Side-chain changes in a nanobody designed against FliS

Target, the flagellar secretion chaperone FliS from Bacillota: MSMNANAYKQTYNNAQVMTAPPGELTLMLYNGAIKFLKLAINAMKAKQIEETNKNIQRAQDVISELMCTLNMDVEISKNLMALYDFMNRHLLQANIKKDPALVTEVLDLVEDLRNTWVEVIKVNRSQSAQVANGLA

Starting binder, a nanobody (VHH) of 119 residues: EVQLVESGGGLVKPGGSLRLSCAASGFTFSEYAMFWFRQAPGKEREFVSAISTSDSAGYADSVKGRFTISRDNAKNSLYLQMNSLRAEDTAVYYCVTLLYDRLQLVFYWGQGTLVTVSS

Residues are numbered sequentially along each chain, without an antibody numbering scheme. Nothing here was measured in a laboratory: all structures and outcomes are computed predictions.

The site is mainly helical, with hydrophobic and acidic surfaces side by side. On the hydrophobic part, binder framework residues F35, F37 and F47 gather around target L83, while L105 and F107 of the binder's CDR3 loop together cover target I76, L80 and W117. Nearby, binder Y100 lies against target V120 and V123. On the acidic part, the binder's CDR2 loop forms hydrogen bonds from T53 to target D112 and from S54 and S56 to target D108. In CDR1, binder Y32 forms a hydrogen bond with target E119. Each variant is made from, and compared with, the best design so far, which at first is the starting binder.

1. Variant A33H behaves, in prediction, as a severely compromised binder. Binder A33, in CDR1, rests against target D112, and with histidine there the binder can no longer be placed reliably on the target. Histidine might seem a fair partner for aspartate, but the likely problem is room, since an imidazole ring needs much more than a methyl group does. Alanine stays.

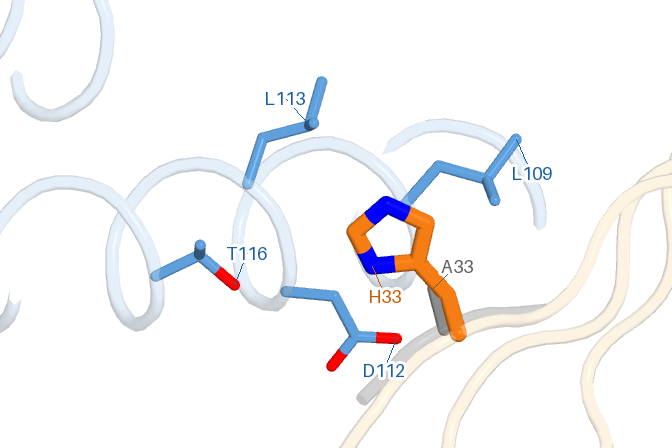
A33H beside target L109, D112, L113 and T116, with the old side chain in gray, the new one in orange and target residues in blue. The close-ups each come from a single predicted structure, whose polar contacts are dashed; only those that persist from model to model count as bonds in the text.

2. With S56K, the predicted association of this binder with the target seems to hold. Binder S56, in CDR2, forms a hydrogen bond with target D108. Lysine gives up that bond and lies along target T104, E105 and D108 in a shifted pose, forming no salt bridge despite the nearby acids. The broader contact may roughly repay the lost hydrogen bond. The change is not carried forward.

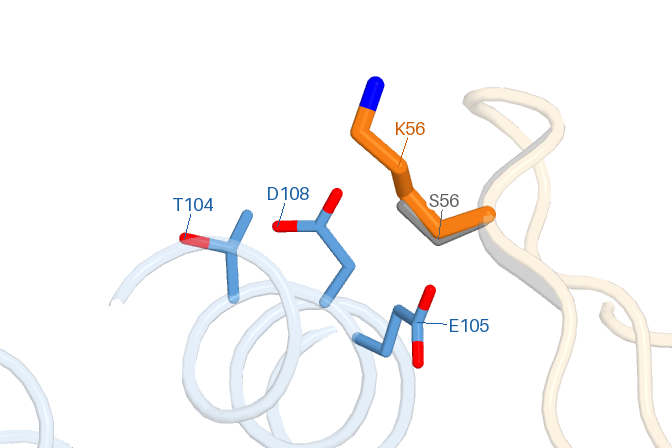
S56K with target T104, E105 and D108, the old binder laid onto the new pose.

3. S52H: a far worse binder, by prediction. Binder S52 sits against target D108, directly beside binder T53 and its hydrogen bonds to target D112. The histidine variant yields no dependable model of the complex, so its contacts cannot be read. A ring here plausibly keeps CDR2 from settling close to the helix. Serine is retained.

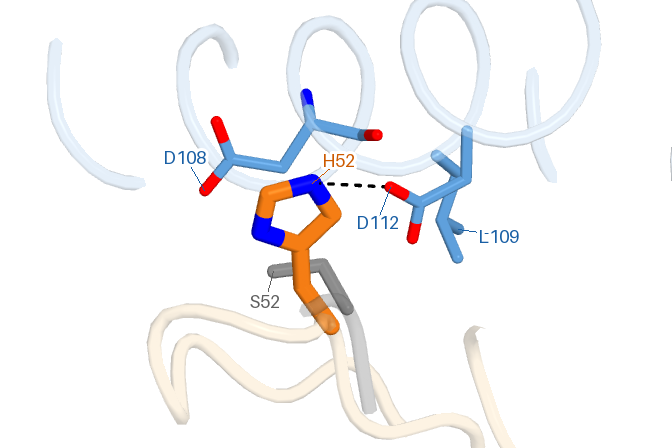
S52H with target D108, L109 and D112.

4. The A50D variant is predicted to bind the target far less tightly than the best design so far. Binder A50, at the start of CDR2, makes a nonpolar contact with target L109, whereas aspartate leaves the binding arrangement uncertain. A carboxylate pressed against leucine would shed water without gaining a polar partner, and the neighboring target acids may repel it as well. The change is dropped.

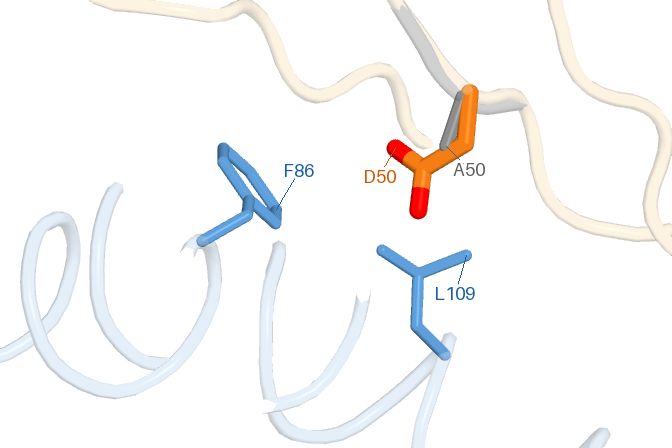
A50D with target F86 and L109, the variant laid onto the earlier design's pose.

5. Variant Y100I is modelled as a binder about equivalent to the best design so far. In CDR3, binder Y100 touches target V120 and V123, while isoleucine keeps only the contact with V120. This suggests that neither the aromatic ring nor its hydroxyl is essential, and that an aliphatic side chain can serve on this nonpolar surface. With no clear gain, the change is set aside.

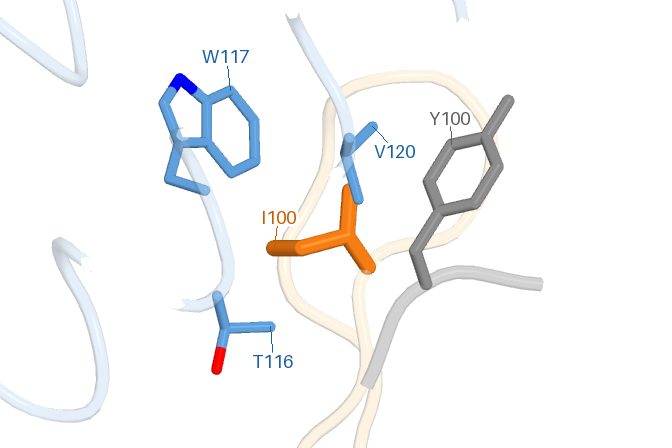
Y100I with target T116, W117 and V120, the old binder laid onto the new pose.

6. With L98T, the computed association with the target seems to deteriorate sharply. Binder L98, in CDR3, only grazes target I76, L80, L113 and T116, yet the threonine variant has no trustworthy bound structure. Such light contacts do not by themselves explain so large a loss. Leucine may fill a mostly hydrophobic space between the proteins or support the shape of CDR3, and a shorter, polar side chain could fail at either. Leucine stays.

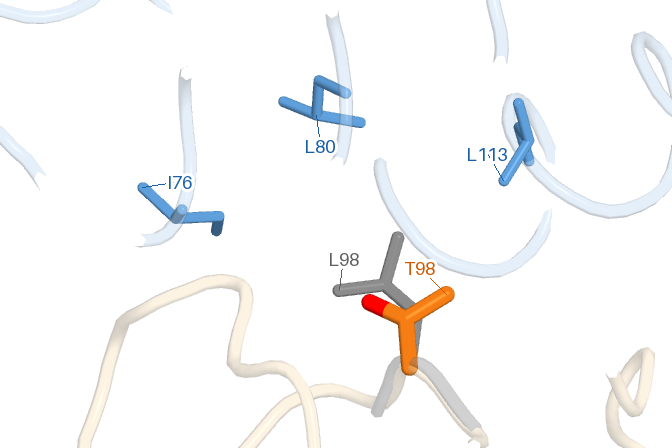
L98T with target I76, L80 and L113, the variant laid onto the earlier design's pose.

7. Y100V: a better binder, as predicted. Where the binder's tyrosine lies against target V120 and V123, valine lies against target E119 and V120. Removing the ring is unlikely to be the whole reason, because isoleucine does that too, without benefit. Valine is one carbon smaller than isoleucine and may fit more closely against the helix near target E119. Y100V is carried forward.

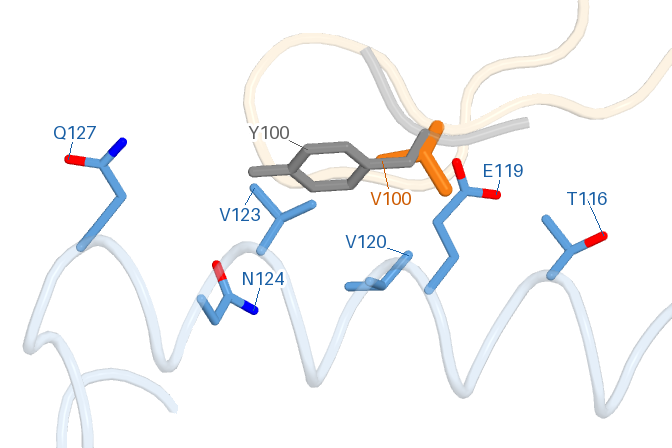
Y100V with target T116, E119, V120, V123, N124 and Q127.

8. The complex between the target and the S54K variant is predicted to be tighter than that of the best design so far. Binder S54, in CDR2, forms a hydrogen bond with target D108. Lysine loses that bond but still lies against D108, and it reaches target E111 to form a salt bridge. Comparison with S56K, which makes no salt bridge and brings no gain, suggests that positive charge helps on this acidic surface when it is placed to meet a particular carboxylate. S54K joins Y100V in the best design so far.

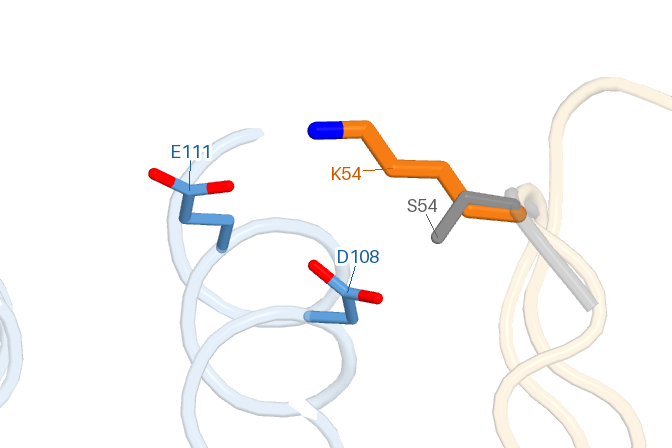
S54K with target D108 and E111.

9. Variant S52Y behaves as a badly compromised binder in the prediction. Binder S52 touches target D108, while tyrosine spreads across target E105, D108 and L109 and forms a hydrogen bond with the backbone of E105. Elsewhere, binder F35 gains contact with target L109, and binder K64 gains a salt bridge with target E105. However, binder A50, K54 and S56 lose their packing against target L109, D108 and E105, respectively. The ring appears to make its contacts at the expense of the surrounding CDR2 residues, which shows why a change must be judged across the whole interface. It is not kept.

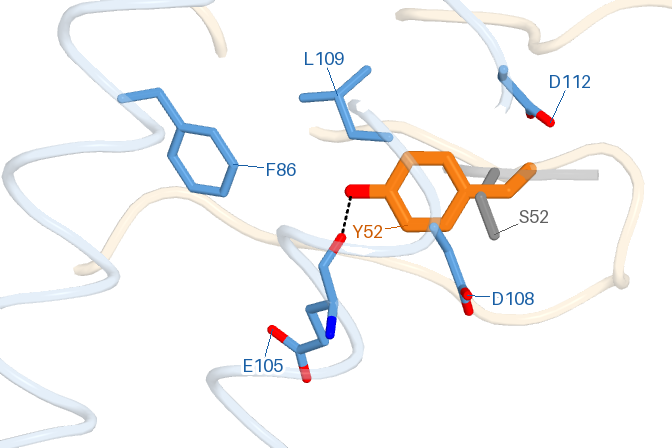
S52Y with target F86, E105, D108, L109 and D112.

10. With S52N, the modelled association seems to deteriorate greatly. In place of the serine's contact with target D108, there is no reliable complex to inspect. Asparagine is polar like serine and only modestly larger, yet it joins histidine and tyrosine in faring far worse. The simplest inference from all three is that binder position 52 has very little spare room. Serine again stays.

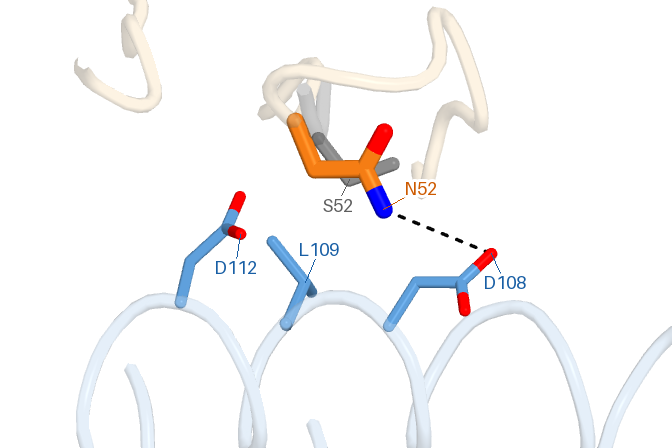
S52N with target D108, L109 and D112.

11. G58V: essentially no change in predicted binding. Binder G58, in CDR2, makes only glancing contact with target F86, whereas valine rests against both F86 and target E105. There seems to be space for a side chain here, but filling it brings no clear advantage, perhaps because the added contact is offset by the loss of glycine's backbone freedom. Glycine is retained.

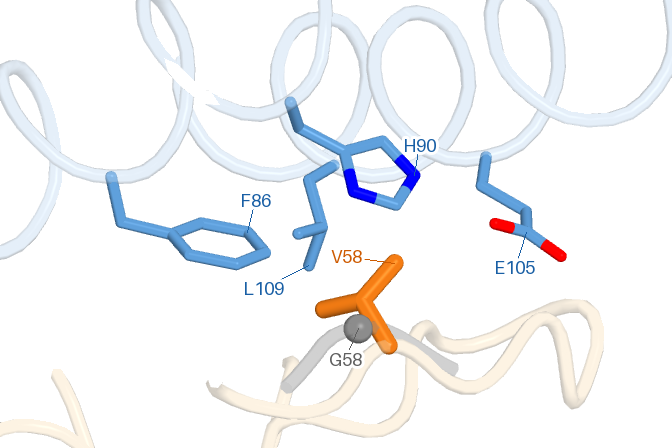
G58V with target F86, H90, E105 and L109.

12. The L103G variant is predicted to bind the target more tightly than the best design so far. Binder L103, in CDR3, lies against target V123 and Q127, while glycine merely brushes target V120, V123 and N124. Contact is reduced, so the contacts alone do not explain the gain. Glycine may let the loop turn more easily, or removing the side chain may let its neighbors settle against the helix. L103G is carried forward with S54K and Y100V.

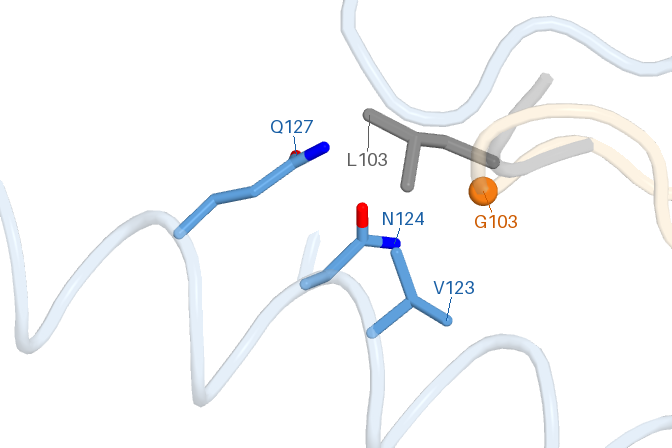
L103G with target V123, N124 and Q127.

13. Variant G103W is modelled as a compromised binder. Tryptophan replaces the glycine's faint contacts with packing against target V123 and Q127, the same partners that leucine has, and the pose shifts. Both bulky residues thus rank below glycine at this binder position. This supports the inference that small size or flexibility matters more here than covering that part of the target. Glycine stays.

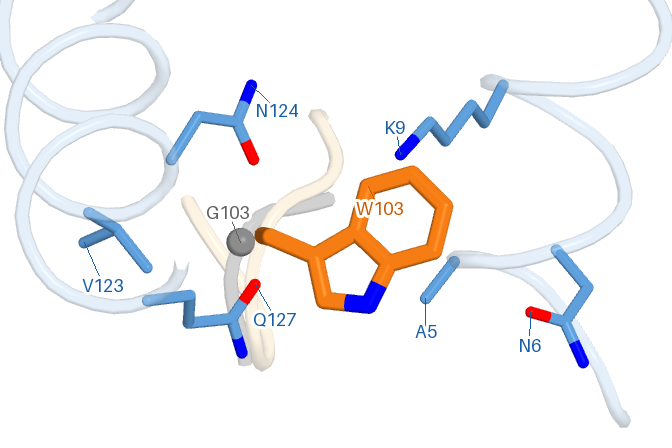
G103W with target A5, N6, K9, V123, N124 and Q127.

14. With Y108D, the computed association of binder and target seems to hold. Binder Y108, at the end of CDR3, only skims target A7 and Y8. Aspartate makes no consistent contact with the target, and the pose shifts. The position appears peripheral, so a charge can probably remain in water here, as it presumably cannot in A50D. The change is not adopted.

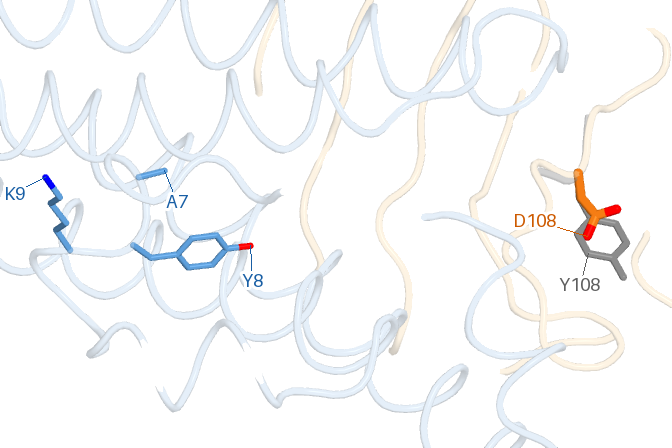
Y108D with target A7, Y8 and K9.

15. V106I: no appreciable change in expected binding. Binder V106, in CDR3, lightly touches target K9 and Q10, and isoleucine instead makes a similarly faint contact with target I76. Neither side chain engages the target firmly, which probably explains why an extra carbon matters little. Valine is retained.

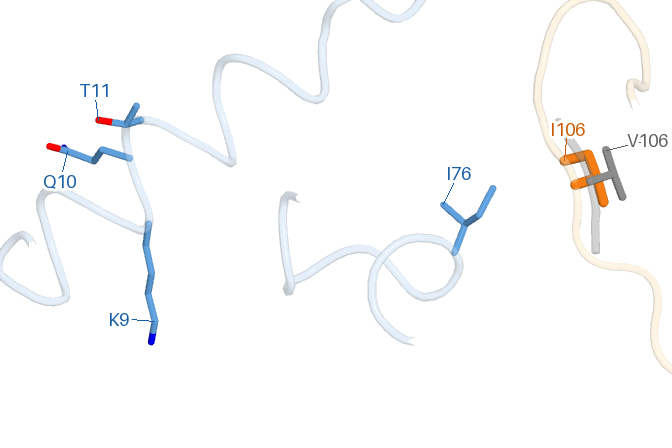
V106I with target K9, Q10, T11 and I76.

The best design overall is S54K/Y100V/L103G. It is predicted to be a far better binder than the starting design, and its interface is modelled with confidence.

Final sequence: EVQLVESGGGLVKPGGSLRLSCAASGFTFSEYAMFWFRQAPGKEREFVSAISTKDSAGYADSVKGRFTISRDNAKNSLYLQMNSLRAEDTAVYYCVTLLVDRGQLVFYWGQGTLVTVSS

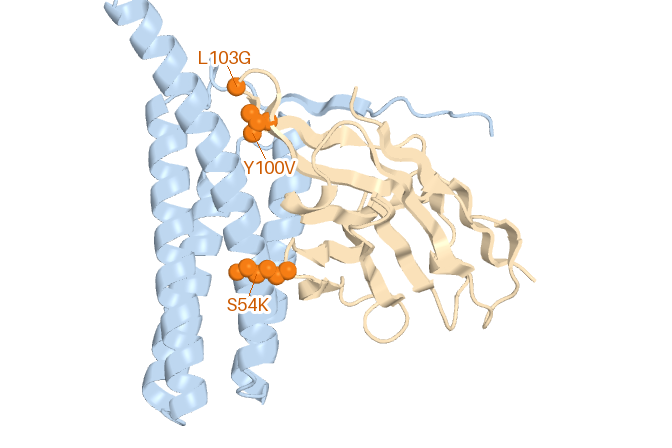
The whole final complex, with the target in pale blue, the binder in pale orange and the changes S54K/Y100V/L103G as orange spheres.

Against this site on FliS, the predictions favor a binder that covers the hydrophobic surface with large nonpolar side chains. In the final model, binder F35, F37, F47 and F107 surround target L83, with F47 also reaching target F86 and F107 reaching target I76, N79 and L80. Binder L105 lies against target I76, T116, W117 and V120, and binder W109 against target N79. These positions are not varied, so their roles rest on modelled contacts alone. Leucine is strongly favored over threonine at binder position 98, light as its contacts are.

Along the acidic surface, the predictions favor small residues where the binder comes close and well-placed polar partners around them. Binder A33, A50 and S52 fit against target D112, L109 and D108, respectively. Binder Y32, T53 and S56 supply hydrogen bonds to target E119, D112 and D108, and lysine at binder position 54 pairs with target E111. Near target V120 and V123, they favor compact CDR3 residues, valine at 100 and glycine at 103.

The changes tried at binder positions 56, 58, 106 and 108 are tolerated without predicted gain. What the predictions disfavor is a larger side chain at 33 or 52, a negative charge at 50, a short polar residue at 98, and bulk at 103.